The target is a SET domain-containing protein from Ochrophyta, possibly a single domain of it.

Target sequence: MSSCPPTFDIRTSPGKGLGVYTLIPLPLHAPIGDYEGELLTKDEKDRRYLPSRKNDRTKEDERWLESRKERGQTAKGDYIFGVGDVYVDAEDTECGNWARYLNHDNAPNLRVKSLEVGMDGRPRVWFVANRDIKEGEELCFDYGEGYWMEGDVVA

Starting minibinder: NLDKQMSELAKKFNELIELVSPESREKFMKKYEEIELMFMASADEELDKKLIKRFAKLVEEVEKEAKKEQ

The predicted pose of the binder on its target:
């Protein structure tokens, strides 16, 4: 389930849909939270989102896609974070959390970090304050440096 | 690609740690925990580079101990 910490607020970000705003000041290095989602292999992710893989879709893939439509959710692959051989997919809001609403900025105030395998044996994607952040600022990270957030290969 | 390097070290550590005595395992796991907590809390790439060096050394120590436990 998506749950927003009480110190953050999800609201309209001009020109960007929804965004995450801090209601309190956050110092450099402050822990912000994890990016949560459904764990997928590369093949599972590609079958969902690549037009070239539509004929490879299983009945489960088709049911998943239909469920998105029935619930009014996107199925564009806009909420995927890749970590090594694993992908964290927050497209389904039942699997994702508030972090799916974090927007991009070229001069971000968050640094995204990841481990394919943490001490608990699971992948982790999380955010840390990259500078001192004032009360009321939108929290953003840089989407464009990675294997992470956008279906770059699909366009 | 500091995060990828950390991940590769963690994989190797996890493979090797199963091969050492329970006594040694506890010691090594505490060192791993310290490194991971510091990595999790850091926005500083220079600190992350130092942590990678420290973790690589830890993995080497575990490997040496695992060979003794044959």
């Amino acid at each position: 389930m998506s749950s927003c910490p009480p110190t953050f607020d999800i609201r309209t970000s001009p020109g960007k849909g929804l965004g995450v705003y801090t209601l309190i000041p956050l110092p450099l290095h402050a822990p912000i939270g994890d990016y949560e989602g459904e764990l997928l292999t590369k093949d599972e992710k590609d079958r969902r989102y690549l037009p070239s893989r539509k004929n490879d879709r299983t009945k489960e893939d088709e049911r998943w896609l239909e469920s998105r439509k029935e619930r009014g959710q996107t199925a564009k692959g806009d909420y995927i974070f890749g970590v090594g051989d694993v992908y964290v997919d927050a497209e389904d809001t039942e699997c994702g959390n508030w972090a799916r609403y974090l927007n991009h900025d070229n001069a971000p105030n968050l640094r995204v970090k990841s481990l394919e395998v943490g001490m608990d044996g699971r992948p982790r994607v999380w955010f840390v304050a990259n500078r001192d952040i004032k009360e009321g600022e939108e929290l953003c990270f840089d989407y464009g440096e990675g294997y992470w957030m956008e279906g770059d290969v699909v366009a | 690609n500091l995060d990828k390097q950390m991940s590769e070290l963690a994989k190797k550590f996890n493979e090797l740690i199963e091969l050492v005595s329970p006594e040694s395992r506890e010691k090594f796991m505490k060192k791993y925990e310290e490194i991971e907590l510091m990595f999790m809390a850091s926005a500083d790439e220079e600190l992350d580079k130092k942590l990678i060096k420290r973790f690589a050394k830890l993995v080497e120590e575990v490997e040496k101990e695992a060979k003794k436990e044959q």

Every structure and outcome here is computed, and none has been measured.

## Mutant 1

Q: What does Ser7Tyr/Lys11Leu/Asp44Asn do to the starting design, our first incumbent?

A: It ranks far worse, with no reliable binding pose. In the incumbent's first helix, Ser7 hydrogen-bonds to the backbone of target Glu116, and Lys11 forms a salt bridge with that glutamate. Loop residue Asp44 only grazes the target. Leucine cannot make the salt bridge, but the blame cannot be divided among these mutations.

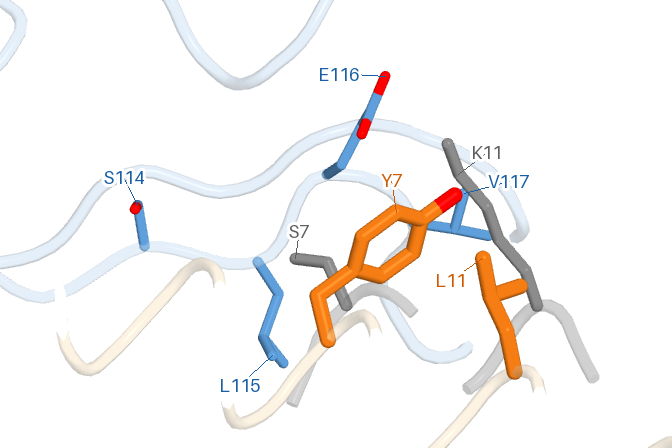
Ser7Tyr and Lys11Leu near target Glu116 and Val117, with old side chains gray, new ones orange and target residues blue. The close-ups each come from a single predicted structure, whose polar contacts are dashed; only those that persist from model to model count as bonds in the text.

## Mutant 2

Q: What about Ser7Leu alone?

A: The predicted loss is large, and the binder finds no dependable placement. Leucine is bulkier than serine and lacks a hydroxyl to offer the backbone of target Glu116. Either difference could matter.

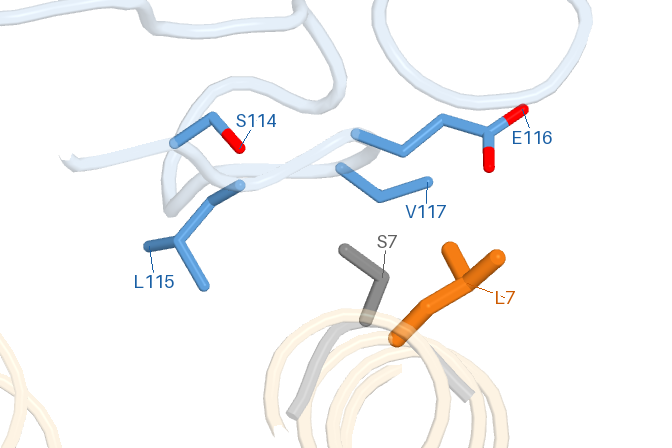
Ser7Leu beside target residues Ser114 to Val117.

## Mutant 3

Q: How does Ala43Tyr, in the loop after helix 2, fare?

A: The modelled interface deteriorates sharply. Ala43 makes backbone hydrogen bonds to target His29 and Arg111 and nestles against Val128 and Asn130. Tyrosine only leans on His29. The binder shifts, and its Lys11 loses the salt bridge to target Glu116. The ring probably does not fit where the methyl group did.

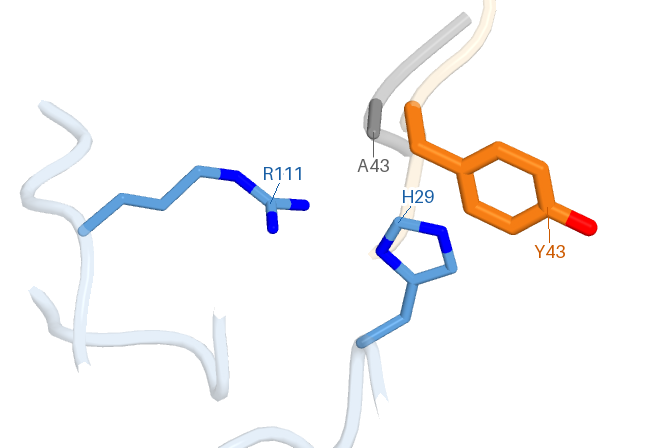
Ala43Tyr near target His29 and Arg111, with the old binder overlaid on the new pose.

## Mutant 4

Q: What follows from Ala10Gly/Met40Leu/Ala43Arg?

A: This mutant ranks far worse. Binder Arg43 touches target His29 and Arg111 without alanine's backbone hydrogen bonds. In helix 2, Leu40 lies against target Leu115 and Trp126, but loses methionine's contact with Arg124 and its backbone bond to Trp126. Position 10 stays peripheral. Crowding at 43 is plausible, though not isolated here.

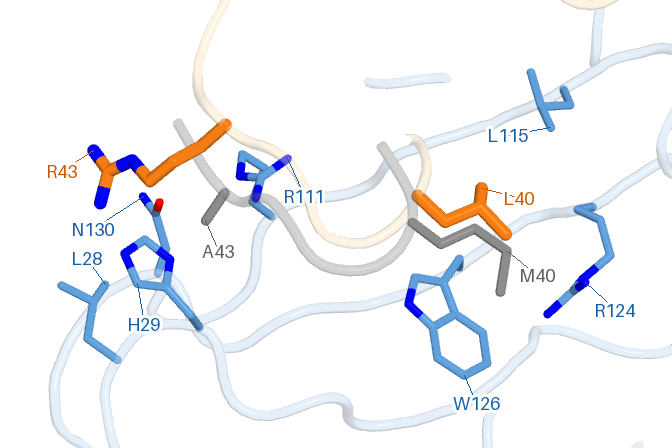
Ala43Arg and Met40Leu among target His29, Arg111, Leu115, Arg124 and Trp126.

## Mutant 5

Q: What is the effect of Lys11Glu/Tyr32Gln/Glu33Asp?

A: A large predicted loss results, with no trustworthy pose. Reversing the binder's charge at 11 would turn attraction to target Glu116 into repulsion. The smaller side chains at 32 and 33, in helix 2, may also give up their packing against target Met119.

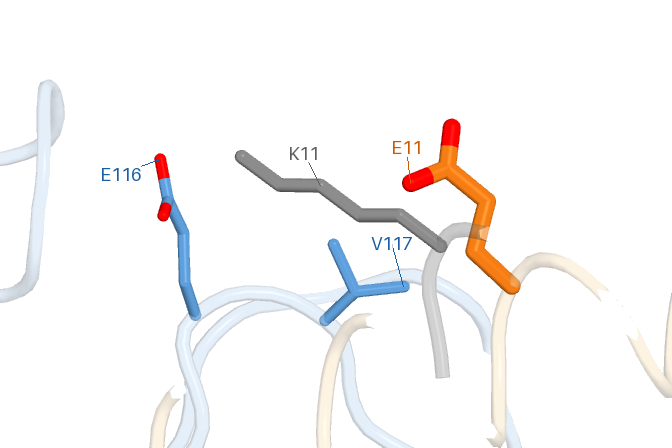
Lys11Glu beside target Glu116 and Val117.

## Mutant 6

Q: How does Asp48Ile, in helix 3, compare with the incumbent?

A: It ranks far worse. Asp48 forms salt bridges with target Arg111 and Lys113, whereas isoleucine makes no lasting contact. Binder Phe39 and Ser42 also lose their backbone hydrogen bonds to target Lys113, as does Met40 to Trp126. The aspartate may hold the lysine in position for the rest of this network.

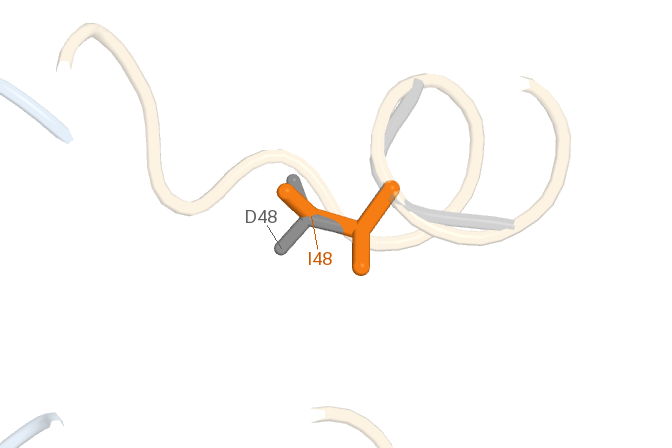
Asp48Ile, with the old binder overlaid on the new pose and no target residue near enough to draw.

## Mutant 7

Q: What does Asp3Glu do at the start of helix 1?

A: The modelled interface deteriorates. Asp3 rests against target Lys113 and Ser114 and hydrogen-bonds to the Ser114 backbone. Glutamate merely brushes this strand, and binder Lys11 loses its salt bridge to target Glu116. With charge unchanged, the extra methylene is the likely problem.

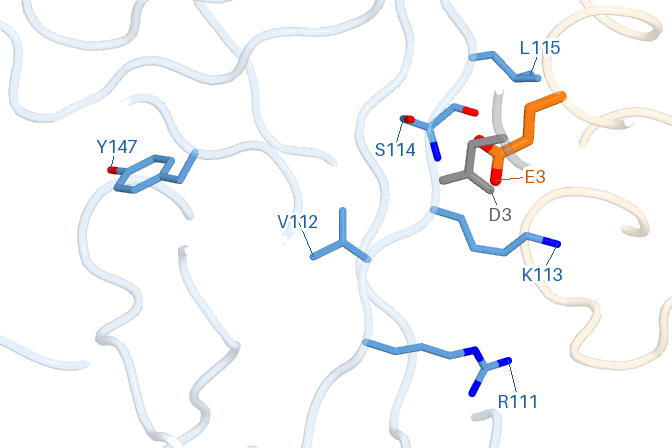
Asp3Glu beside target residues Arg111 to Leu115.

## Mutant 8

Q: And Ser7Asn?

A: It ranks far below the incumbent. Asparagine keeps the hydrogen bond to the backbone of target Glu116 and adds packing against Leu115 and Glu116. However, binder Glu36 loses contact with target Gly118, and Met40 with Arg124. Taken with tyrosine and leucine, this suggests that position 7 has little room for anything larger than serine.

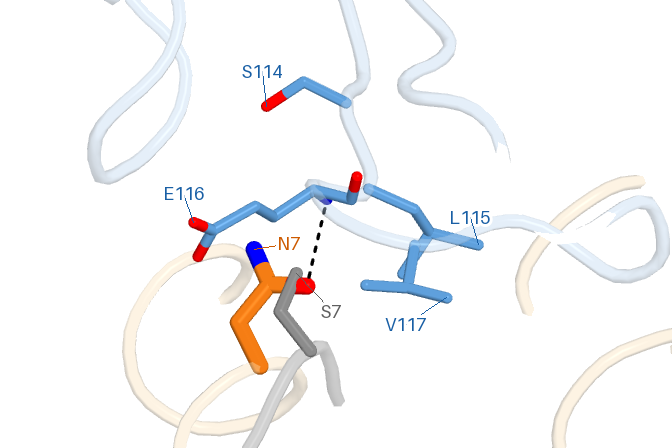
Ser7Asn next to target Leu115 and Glu116.

## Mutant 9

Q: What happens with Phe39Lys, in helix 2?

A: The predicted loss is severe, and no credible pose emerges. Phe39 sits against target Lys113, Leu115 and Trp126, with its backbone hydrogen-bonded to Lys113. The mutation removes a broad nonpolar surface and would put a positive charge beside the target's lysine, both probably costly.

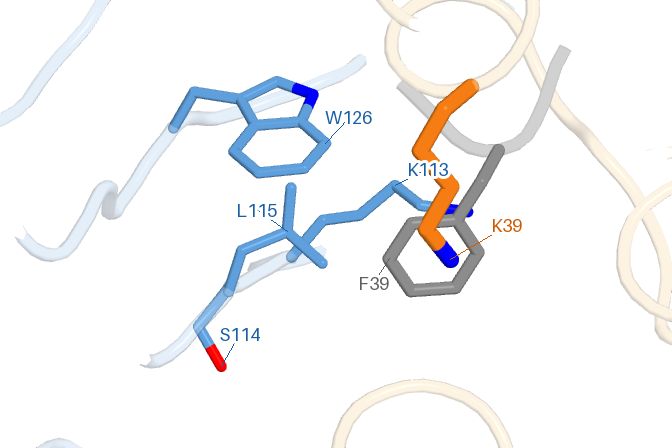
Phe39Lys among target Lys113, Leu115 and Trp126.

## Mutant 10

Q: Where does Ala10Leu/Glu36Asp/Ala43Met land?

A: It ranks far worse and cannot be placed with confidence. In the incumbent's second helix, Glu36 lies along target Leu115, Gly118 and Met119 and hydrogen-bonds to the Met119 backbone. Aspartate may be too short for this, while methionine may crowd position 43. Ala10 only skims target Val117, but no mutation can be singled out.

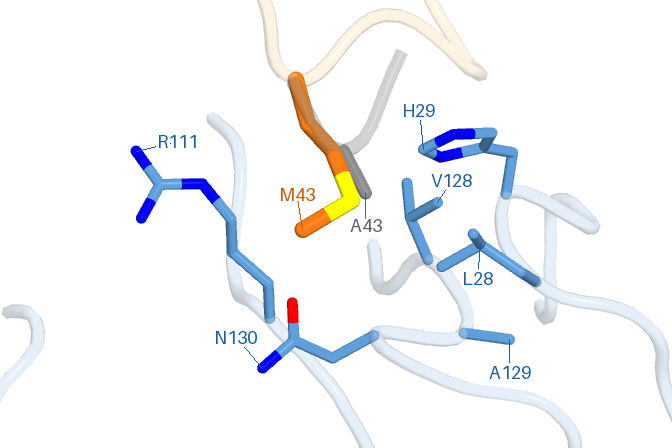
Ala43Met near target His29, Arg111, Val128 and Asn130.

## Mutant 11

Q: What does Glu45Ala, in helix 3, bring?

A: The modelled interface improves, and this mutant becomes the incumbent. Both side chains have only marginal contact with target Arg111. The changes are elsewhere: binder Asp3 gains a salt bridge to that arginine, and Ala43 settles against it. Removing the glutamate may free the arginine for these partners.

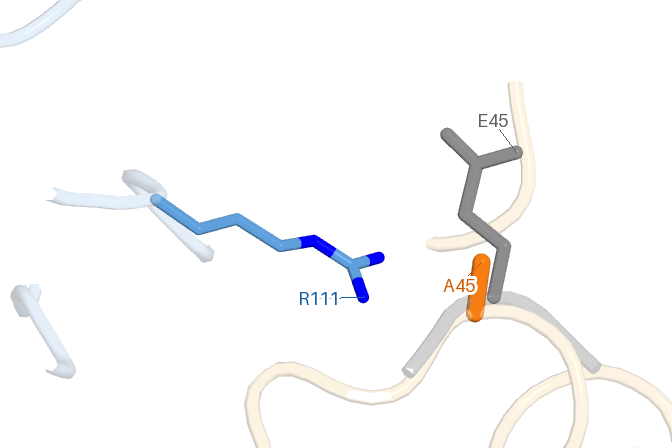
Glu45Ala near target Arg111.

## Mutant 12

Q: With Ala45 in place, what does Asp3Asn/Lys11Arg/Ile17Leu do?

A: It ranks far worse, leaving the pose uncertain. Asparagine at 3 cannot keep the salt bridge to target Arg111. Arginine at 11 retains the charge facing target Glu116 but changes its shape, and Ile17, further along helix 1, has no persistent target contact. The cause is unresolved.

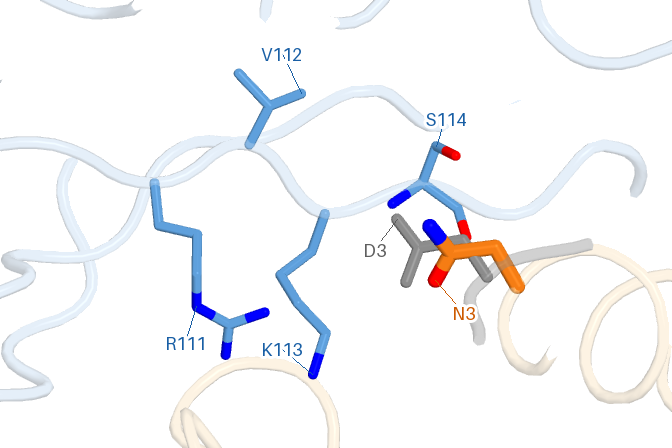
Asp3Asn beside target residues Arg111 to Ser114.

## Mutant 13

Q: How does Glu33Arg fare?

A: It brings a large predicted loss. Arginine lies against target Met119 just as glutamate does. Farther away, binder Asp3 and Ala43 lose their recently gained contacts with target Arg111. The local contacts do not explain the drop.

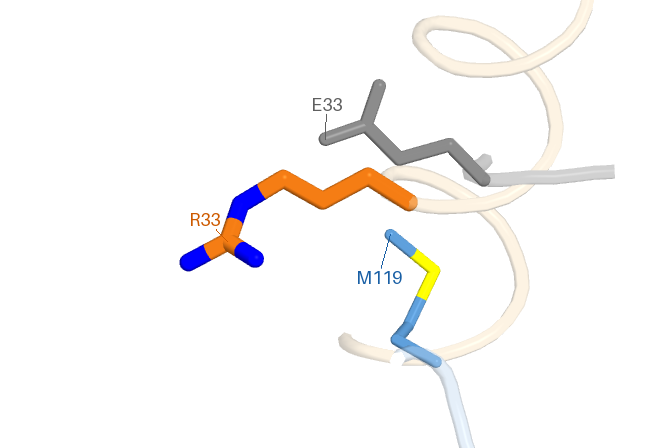
Glu33Arg beside target Met119.

## Mutant 14

Q: What comes of Asn14Leu, in helix 1?

A: It ranks better and takes over as the incumbent. Asparagine grazes target Val117, and leucine grazes Val117 and Gly118, so the contacts explain little. Leucine may suit this nonpolar edge, and it generally favors a helix more than asparagine does.

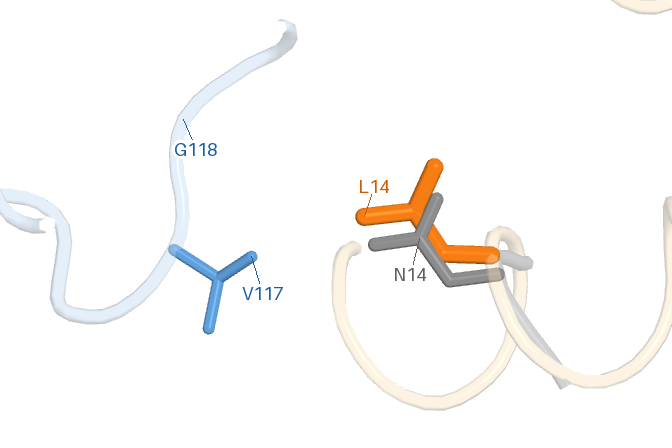
Asn14Leu near target Val117 and Gly118.

## Mutant 15

Q: Now carrying Leu14 and Ala45, how does the binder respond to Asp3Glu/Leu37Phe/Asp48Asn?

A: The modelled interface deteriorates badly. Binder Glu3 rests on target Leu115, giving up aspartate's salt bridge to Arg111 and hydrogen bond to Ser114. Neutral Asn48 loses the salt bridges to target Arg111 and Lys113. Position 37 makes no regular contact either way. The result agrees with the earlier single mutants at 3 and 48.

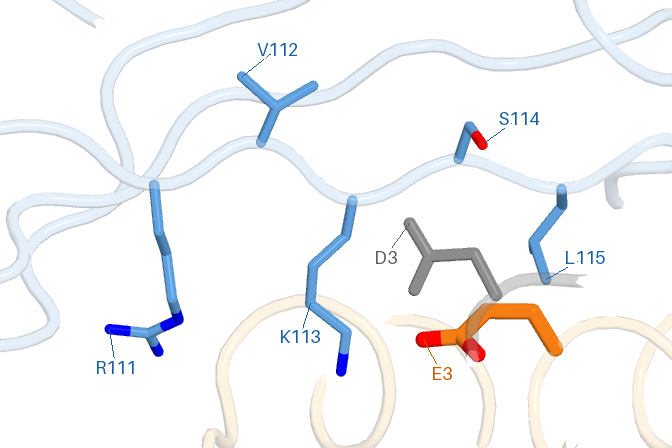
Asp3Glu alongside target residues Arg111 to Leu115.

## Mutant 16

Q: What about Lys11Glu/Glu36Tyr/Ala43Lys?

A: This combination ranks far worse. Binder Tyr36 keeps glutamate's contacts and adds a hydrogen bond to the backbone of target Val117. But Glu11 loses the salt bridge to target Glu116, Lys43 retains only a contact with His29, and the binder shifts. Those losses could hide any benefit from tyrosine.

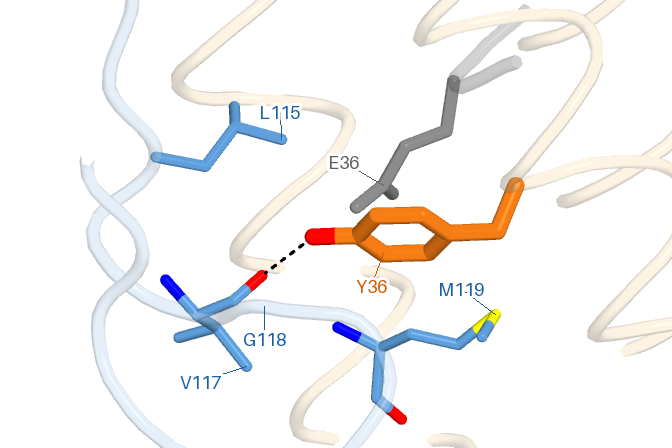
Glu36Tyr beside target Leu115, Val117, Gly118 and Met119.

## Mutant 17

Q: What does Asp3Asn/Glu36Leu/Ala41Pro do?

A: The result is a predicted gain and a new incumbent. Binder Asn3 gives up the salt bridge to target Arg111 but hydrogen-bonds to the backbone of Val112 as well as Ser114. Leu36 loses glutamate's backbone bond to target Met119 while keeping nonpolar contact with Leu115 and Met119. In the loop, Pro41 stays as peripheral as alanine, though it may stiffen the chain.

Elsewhere, binder Lys11 gains a salt bridge to target Asp85, and Met40 reaches target Met119. No single mutation earns the credit. Asp3Asn also appeared in mutant 12, so its company evidently matters.

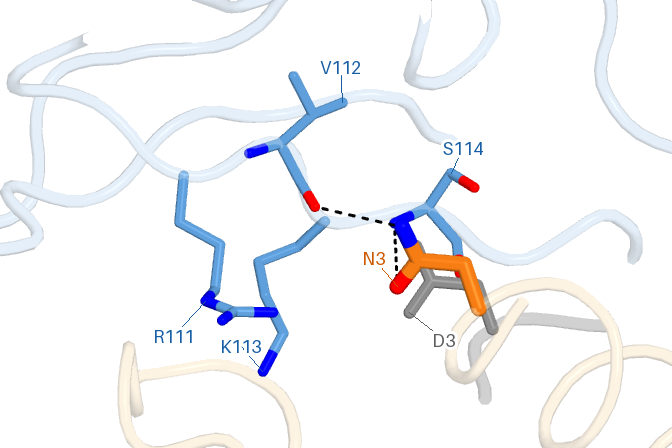
Asp3Asn next to target Val112, Lys113 and Ser114.

## Mutant 18

Q: How does Leu36Ile compare with this incumbent?

A: It ranks far worse. Isoleucine still contacts target Leu115 and Met119, but binder Met40 loses its contact with Met119. Branching close to the backbone may disturb the packing or the helix, so being nonpolar seems insufficient here.

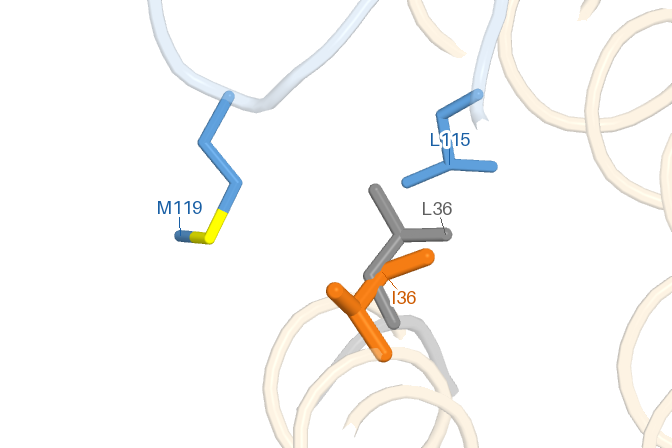
Leu36Ile near target Leu115 and Met119.

## Mutant 19

Q: What is the effect of Asp44Thr, in the loop before helix 3?

A: A predicted loss follows, and the incumbent stays. Aspartate lightly touches target His29, and threonine brushes His29 and Arg111. Yet binder Ala43 trades its packing against Arg111 for His29, Lys11 loses target Asp85, and Met40 loses target Met119. Asp44 may shape the loop, influencing contacts it does not make itself.

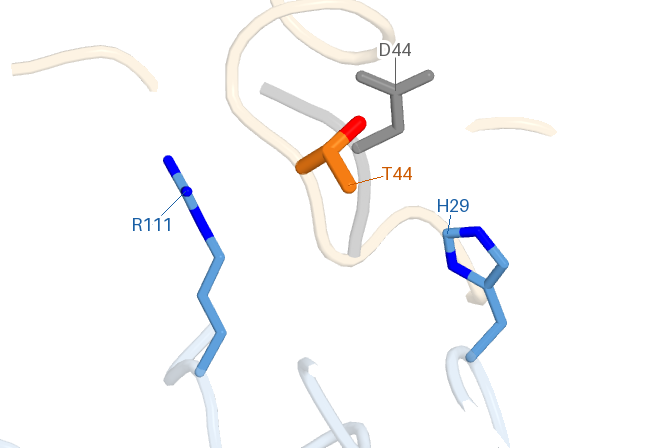
Asp44Thr near target His29 and Arg111.

## The final design

The best design overall is mutant 17, which carries Asp3Asn/Asn14Leu/Glu36Leu/Ala41Pro/Glu45Ala. It ranks far better than the starting design, and its interface is predicted with confidence.

Final sequence: NLNKQMSELAKKFLELIELVSPESREKFMKKYEEILLMFMPSADAELDKKLIKRFAKLVEEVEKEAKKEQ

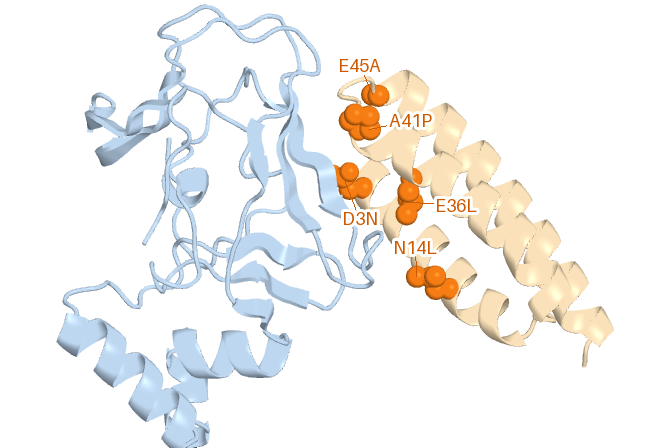
The final complex, with the target pale blue, the binder pale orange and side chains that differ from the start as orange spheres.

## What this target wants

The predictions favor a nonpolar center on binder helix 2, where Leu36, Phe39 and Met40 together cover target Leu115, Met119 and Trp126. They disfavor lysine at 39 and isoleucine at 36. At the edge, arginine in place of binder Glu33 is also disfavored, for unclear reasons.

Beside this center, the binder backbone at 39, 40, 42 and 43 hydrogen-bonds to target Lys113, Trp126, His29 and Arg111. The models favor supporting this network with a small alanine at 43, aspartate at 44, and an acidic Asp48 paired with target Lys113. Every design with a larger residue at 43 ranks far worse. At 45, alanine is preferred to glutamate.

Along helix 1, the predictions favor short polar side chains that meet the target's backbone: asparagine or aspartate rather than glutamate at 3, for Ser114, and serine rather than anything bulkier at 7, for Glu116. Leucine at 14 lies against target Val117 in the final model. Lysine at 11 pairs with target Asp85 and Glu116 and looks worth keeping, although it is never mutated alone.